# Fitting a nanobody to a helical patch on an ArsR-type protein

How does a binder grip a surface that is oily in one spot and charged in the next? Hydrophobic side chains gain from being buried, while charged ones give up water reluctantly and usually need a partner in return. That is the problem posed by a largely helical patch on our target, an HTH arsR-type domain-containing protein.

The target sequence is: MDKKQSIEAFAALSQETRLDVFRLLIKVGPEGMLAGEIGEHFAIKQNTMSANLAILNRAGLVRSQREGRAIRYFSDIDGVKGLLEFLLEDCCGGKPQLCQPVIASLACAC

Our binder is a nanobody, which starts as: QVQLQESGGGLVQPGGSLRLSCAASGTTFSSAVGGWYRQAPGKERELVASIISVGITNYAESVEGRFTISRDNVKNTLYLQMNSLKPEDTAMYYCRDSKHQSWGQGTQVTVSS

Predicted starting complex, target first:
Amino acid sequence: MDKKQSIEAFAALSQETRLDVFRLLIKVGPEGMLAGEIGEHFAIKQNTMSANLAILNRAGLVRSQREGRAIRYFSDIDGVKGLLEFLLEDCCGGKPQLCQPVIASLACAC
Amino acid sequence: QVQLQESGGGLVQPGGSLRLSCAASGTTFSSAVGGWYRQAPGKERELVASIISVGITNYAESVEGRFTISRDNVKNTLYLQMNSLKPEDTAMYYCRDSKHQSWGQGTQVTVSS
């Protein structure tokens, strides 16, 4: 993930609803959730939820799959990985021991 | 046709507790989302609490910390434990899951001294 893509990802997450939706999809895991179910869970109207999911999708943070007439959404773990890798690229002035505690603490994020 | 039946409402003093139940007939609570809603006179129906199949919950800000939603998949029942009740919690309470197309009759909760 490059700098431009990373800025888009942060912009997508910089809104309370989109952050909540993204974190929900992370917690739900590989099963994902239908767009309608996400909206119902947060009490957000269908058109507003669809717009939020589209922003997250364009930013590479979620992916979707058509299931008949419904759309199921998933977190995009590769997008998250790419964002974190960009943030930590060449970290700590070439002193990896300074960054290792941060990296180790992320290992339990599943 | 799936029918949801709410029960457990009543009259209670401020600070009191009630436990609402929602039983499904004709199907199970196997849907991804179950929820409790309420409607006070002259107001729109609002989500009070929801729970998804993996156990993740969401609460309206006005009830967070006081209400607890839970699901019993063996008994096919959705619950709402309401503690520290306030007069503003007075409303008709409804349960719903993602498969339902219409609202039931609900159960009345009245909080007054």

Residues are numbered sequentially along each chain, not by an antibody convention. All the structures and binding outcomes we will see are computed, not measured.

At the outset, the binder's CDR1 loop meets the acidic part of the site, with Ala32 against target Glu37 and Val33 against Glu37 and Glu40. In CDR2, Ser50, Ile52 and Asn58 gather around target His41, Ile52 also touches Met33, and Ile56 rests against Leu24 and Lys27. Framework residue Leu47 meets target Ala43. Each round modifies the best design so far and is compared with it.

## Round 1: Position 58

We begin with isoleucine in place of the binder's Asn58, and predicted affinity is lower. The asparagine lies against target His41 and hydrogen-bonds to its backbone. Isoleucine has no polar group to offer this spot, which may be the trouble, but the variant has no reliable modelled pose to inspect. We keep the starting design.

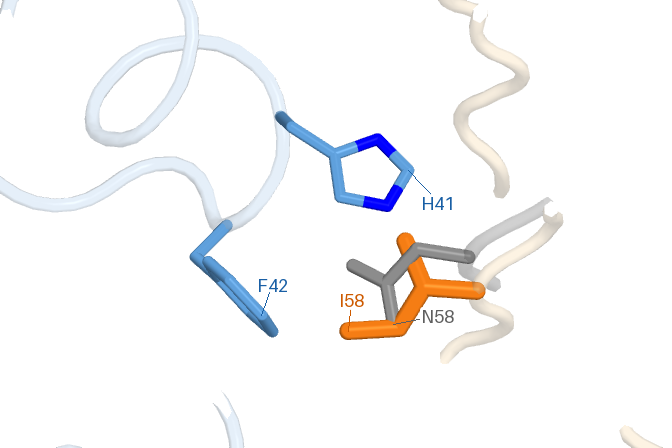
Isoleucine in place of Asn58 near target His41 and Phe42, with the old side chain gray, the new one orange and target residues blue. Each close-up shows one of several predicted models, with close polar atoms joined by dashes; a bond that most other predictions lack is treated as absent in the text.

## Round 2: Positions 98 and 99

In CDR3, we put tyrosine in place of Ser98 and valine in place of Lys99. The variant is predicted to bind worse. Ser98 only grazes target Glu37 and Glu40, and Lys99 has no consistent partner, so the old contacts explain little. A bulky ring might crowd the glutamates, but the new arrangement is uncertain. Neither substitution is kept.

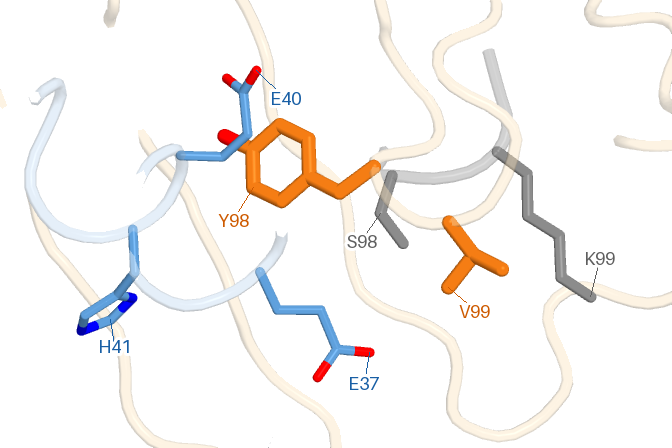
Tyrosine in place of Ser98 and valine in place of Lys99, with target Glu37, Glu40 and His41.

## Round 3: Positions 52 and 98

With threonine in place of Ile52 and glycine in place of Ser98, the nanobody is predicted to bind more tightly. Threonine preserves the contacts with target Met33 and His41, and glycine, like serine, only brushes the glutamates. The difference appears in CDR1, where Ala32 loses its close contact with target Glu37 and the backbone of Val33 gains a hydrogen bond to it.

Smaller residues may let the binder settle differently, though we cannot say which substitution matters. Both go forward into the new best design so far.

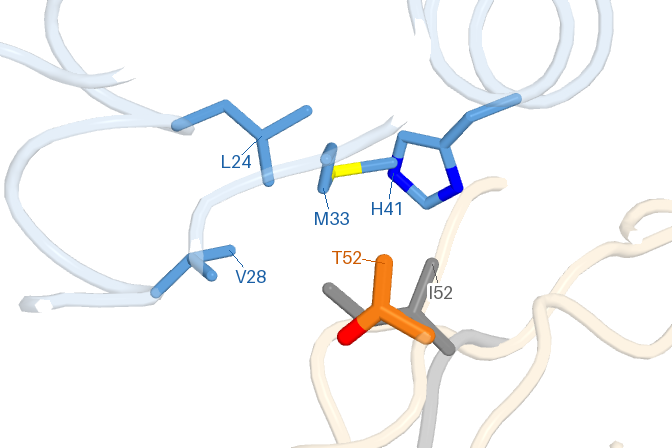
Threonine in place of Ile52, with target Leu24, Val28, Met33 and His41.

## Round 4: Position 56

Next comes phenylalanine in place of Ile56, and predicted affinity is far lower. The isoleucine nestles against target Leu24 and Lys27, whose long side chain is hydrocarbon up to its charged tip. Phenylalanine is hydrophobic too, yet yields no dependable pose. Shape probably matters here, with a broad, rigid ring fitting less well than a branched chain. Ile56 stays.

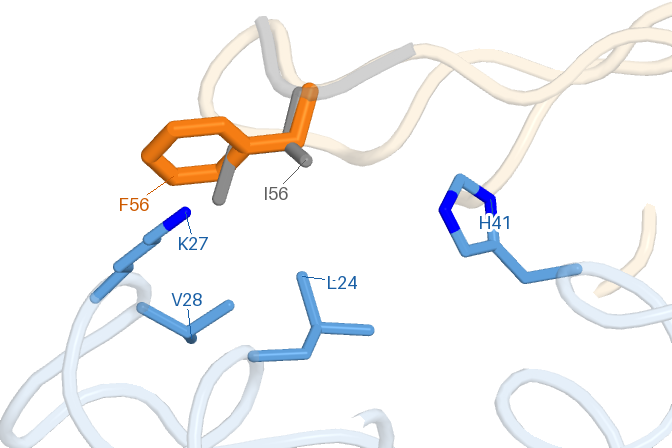
Phenylalanine in place of Ile56, with target Leu24, Lys27, Val28 and His41.

## Round 5: Positions 96 and 99

Tryptophan in place of Arg96, together with tyrosine in place of Lys99, is predicted to be severely damaging. In the best design so far, Arg96 of CDR3 lies along target Glu40 and forms a salt bridge with it, while Lys99 only skims Leu34 and Glu37. The variant cannot be placed with confidence. Losing the bridge is a plausible cause, although two positive charges leave and two rings arrive at once. We discard the pair.

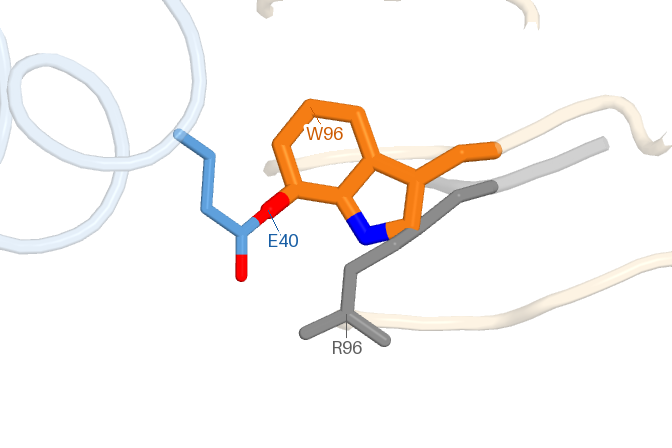
Tryptophan in place of Arg96, with target Glu40.

## Round 6: Positions 57 and 96

Now we try glycine in place of Thr57 and glutamine in place of Arg96. This design is predicted to bind more weakly. Position 57 hardly meets target His41 before or after. The neutral glutamine, however, finds no lasting partner where arginine paired with Glu40. The binder's Val33 also loses its backbone hydrogen bond to Glu37, while Asn58 picks up contact with Phe42.

A looser hold on the acidic patch seems the likeliest explanation, though glycine could also unsettle CDR2. Both substitutions are dropped.

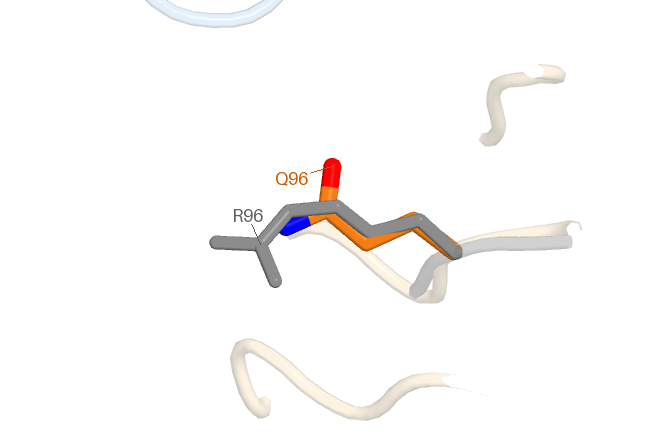
Glutamine in place of Arg96, with the old binder laid onto the new pose and no target residue near enough to draw.

## Round 7: Position 33

Histidine in place of the binder's Val33 is predicted to bind worse. The backbone hydrogen bond and close contact with target Glu37 both survive, the ring reaches His41, and the binder's Ser53 gains a hydrogen bond to target Glu31. These additions do not explain the outcome. Perhaps the larger ring is awkward to bury here, and we stay with valine.

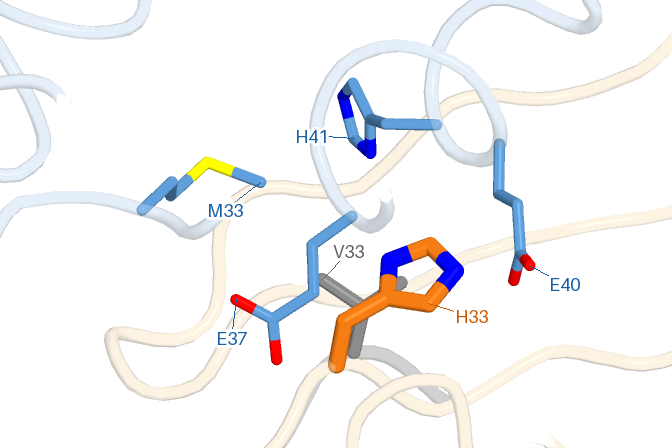
Histidine in place of the binder's Val33, with target Met33, Glu37, Glu40 and His41.

## Round 8: Position 33

With threonine in place of Val33, predicted affinity is higher. Threonine has nearly the shape of valine, with a hydroxyl replacing one methyl group. It keeps the existing interactions with target Glu37 and adds a side-chain hydrogen bond to it. In this setting, that appears to outweigh the loss of the bond from the binder's Ser50 to the backbone of His41. Thr33 joins the best design so far.

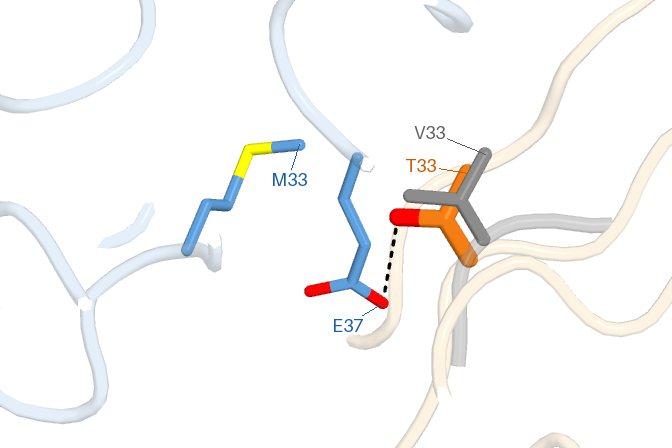
Threonine in place of the binder's Val33, with target Met33 and Glu37.

## Round 9: Positions 32 and 58

We combine lysine in place of Ala32 with serine in place of Asn58, and the result is predicted to bind much more weakly. Ala32 sits at the fringe of target Glu37, so a positive charge might look attractive, but no credible pose emerges. Lysine may be too long for the space, or serine too short to cover His41 as asparagine does. We keep neither.

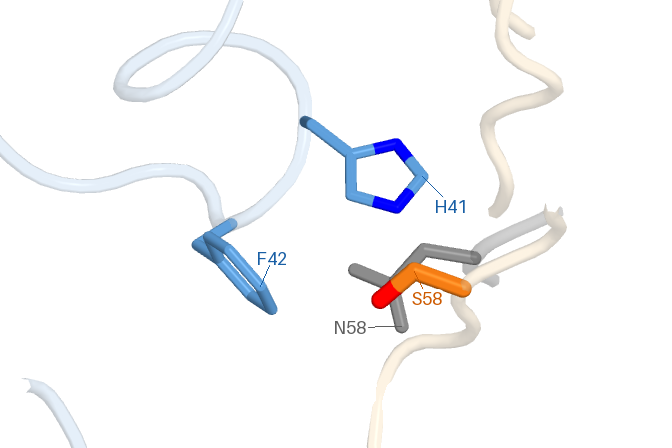
Serine in place of Asn58, with target His41 and Phe42.

## Round 10: Positions 50 and 99

Arginine in place of Ser50 and alanine in place of Lys99 give a far lower predicted affinity. Ser50 sits against target His41 and hydrogen-bonds to it. Lys99 now lies near target Arg72, so removing its like charge could in principle help. That makes crowding by the long arginine the more natural suspect, though the variant's placement is too uncertain to confirm it. The pair is set aside.

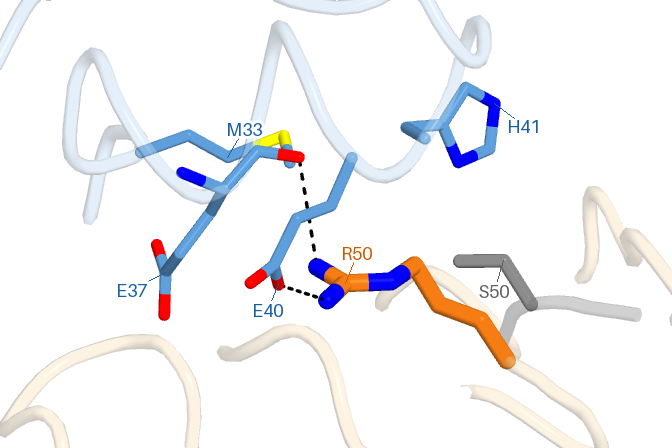
Arginine in place of Ser50, with target Met33, Glu37, Glu40 and His41.

## Round 11: Positions 33 and 56

Here we have leucine in place of Thr33 and phenylalanine in place of Ile56. The nanobody is predicted to bind much worse. Leucine spreads across target Glu37, Glu40 and His41, keeping the backbone hydrogen bond to Glu37 but giving up the side-chain one. Phenylalanine still touches Leu24, but trades Lys27 for His41.

Since phenylalanine alone was predicted to be very damaging in round 4, it may account for much of this loss, leaving leucine's share unclear. Neither is retained.

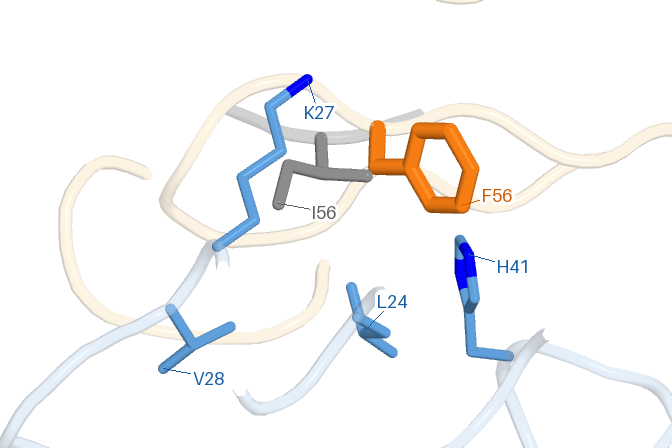
Phenylalanine in place of Ile56, with target Leu24, Lys27, Val28 and His41.

## Round 12: Positions 32 and 58

Glycine in place of Ala32, with histidine in place of Asn58, is predicted to be advantageous. Position 32 remains marginal to target Glu37. Histidine gives up the hydrogen bond to the backbone of His41, but lies against both His41 and Phe42, a reasonable setting for a flat, polar ring.

Other contacts shift too. The binder's Thr33 now leans on target Glu40 and His41 rather than Glu37, framework Tyr37 reaches target Ala43, and Val54 leaves target Val28. Broader coverage around His41 may explain the gain, but the credit belongs to the pair, and we carry both forward.

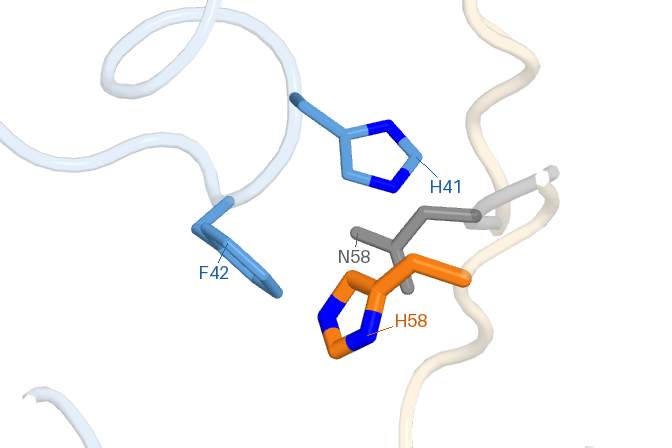
Histidine in place of Asn58, with target His41 and Phe42.

## Round 13: Positions 96 and 98

With tyrosine in place of Arg96 and lysine in place of Gly98, predicted affinity is sharply lower. The salt bridge to target Glu40 is sacrificed, and a long side chain arrives where glycine only just met that residue. No trustworthy pose results. Moving the positive charge along CDR3 apparently does not compensate, at least in this combination, so Arg96 and Gly98 remain.

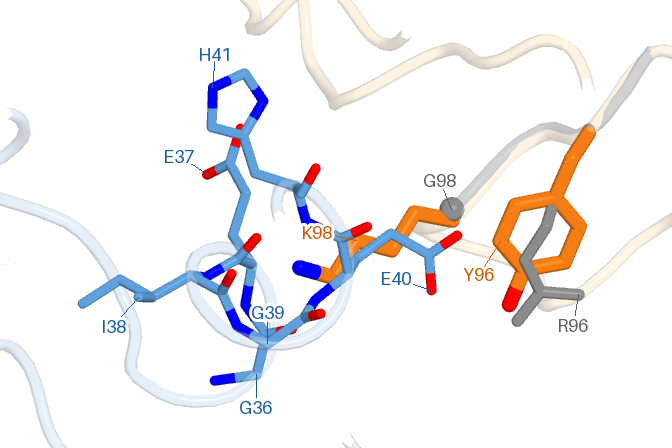
Tyrosine in place of Arg96 and lysine in place of Gly98, laid onto the earlier design's pose, with target Gly36 through His41.

## Round 14: Position 33

We put valine in place of Thr33, and the design is predicted to bind better. Threonine was hydrogen-bonding to target Glu37 while resting against Glu40 and His41. Valine loses the bond but fits against all three residues.

This reverses round 8, in a binder that has since acquired Gly32 and His58. With position 33 now lying closer to His41, a methyl group may be worth more than a hydroxyl. Valine goes into the best design so far.

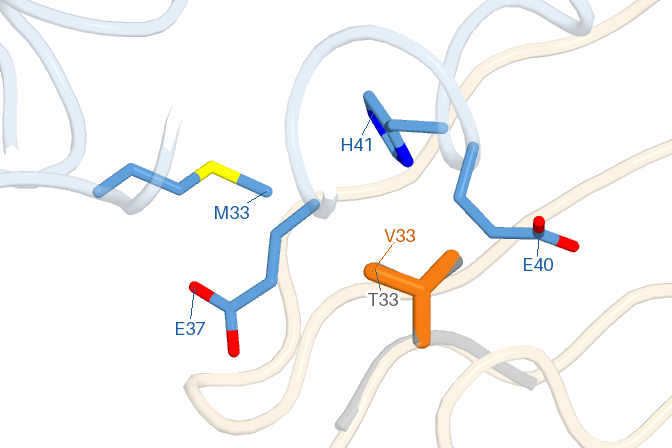
Valine in place of the binder's Thr33, with target Met33, Glu37, Glu40 and His41.

## Round 15: Positions 52 and 96

Glutamine in place of Thr52 and lysine in place of Arg96 are together predicted to be highly damaging. Thr52 fits against target Met33 and His41, where a longer, polar side chain may be unwelcome. Lysine keeps the charge that faces Glu40, but lacks arginine's flat, hydrogen-bonding guanidinium group. With no well-defined pose, either could be responsible, and both are rejected.

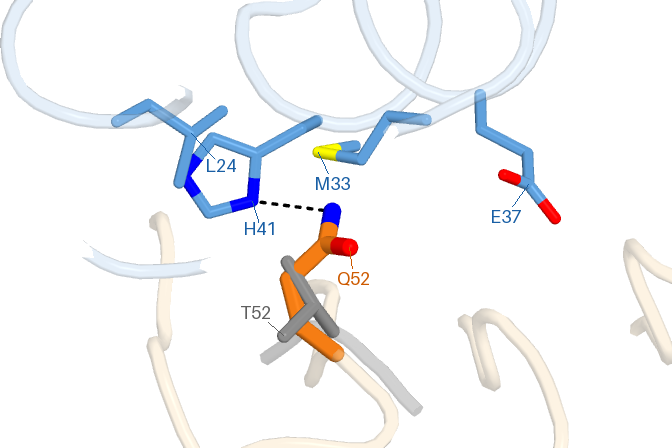
Glutamine in place of Thr52, with target Leu24, Met33, Glu37 and His41.

## Round 16: Positions 56 and 96

Threonine in place of Ile56 and valine in place of Arg96 are predicted to make the nanobody bind far more weakly. Ile56 by now covers target Leu24, Lys27 and Val28, and threonine offers less hydrophobic surface. Valine cannot form a salt bridge with Glu40. The model finds no convincing placement, plausibly because both ends of the interface suffer. We keep neither substitution.

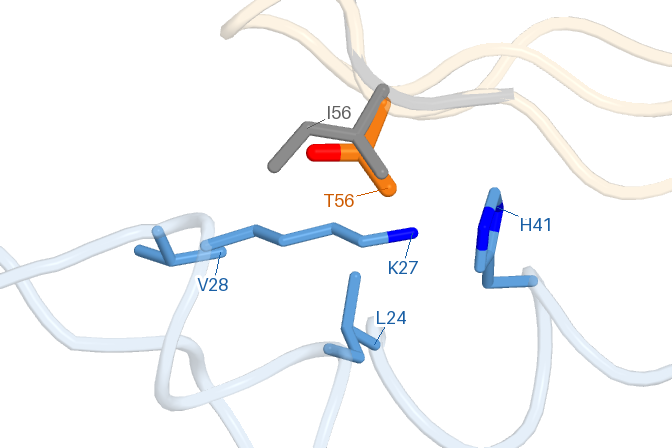
Threonine in place of Ile56, laid onto the earlier design's pose, with target Leu24, Lys27, Val28 and His41.

## What this target wants from a binder

The best design overall comes from round 14: QVQLQESGGGLVQPGGSLRLSCAASGTTFSSGVGGWYRQAPGKERELVASITSVGITHYAESVEGRFTISRDNVKNTLYLQMNSLKPEDTAMYYCRDGKHQSWGQGTQVTVSS

It differs from the start by Gly32, Thr52, His58 and Gly98. It is predicted to bind far more tightly, and its interface is modelled with confidence.

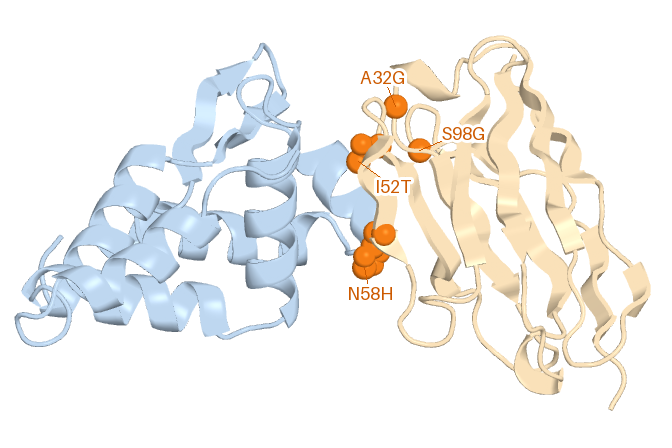
The final complex, with the target pale blue, the binder pale orange and side chains that differ from the start as orange spheres.

The predictions favor surrounding target His41. The binder's Ser50 hydrogen-bonds to its side chain and backbone, compact Thr52 lies between it and Met33, and the ring of His58 spans it and Phe42. Framework Leu47 and Tyr37 extend the contact to target Ala43.

On the hydrophobic side, they favor a branched aliphatic residue, Ile56, against target Leu24, Lys27 and Val28. On the acidic side, they favor Arg96 paired with target Glu40. Every design that replaces it is predicted to bind worse, although each carries a second substitution. Binder position 33, beside Glu37, suits a small, beta-branched residue, with valine or threonine preferred according to its neighbors. Glycines at 32 and 98 accompany predicted gains, but neither is tested alone.

The predictions discourage phenylalanine at binder position 56, histidine at 33 and isoleucine at 58. Less certainly, since the evidence comes from pairs, they warn against long or bulky side chains at 32, 50, 52 and 98. Overall, they favor a close fit with one well-placed positive charge over simply adding bulk or hydrogen bonds.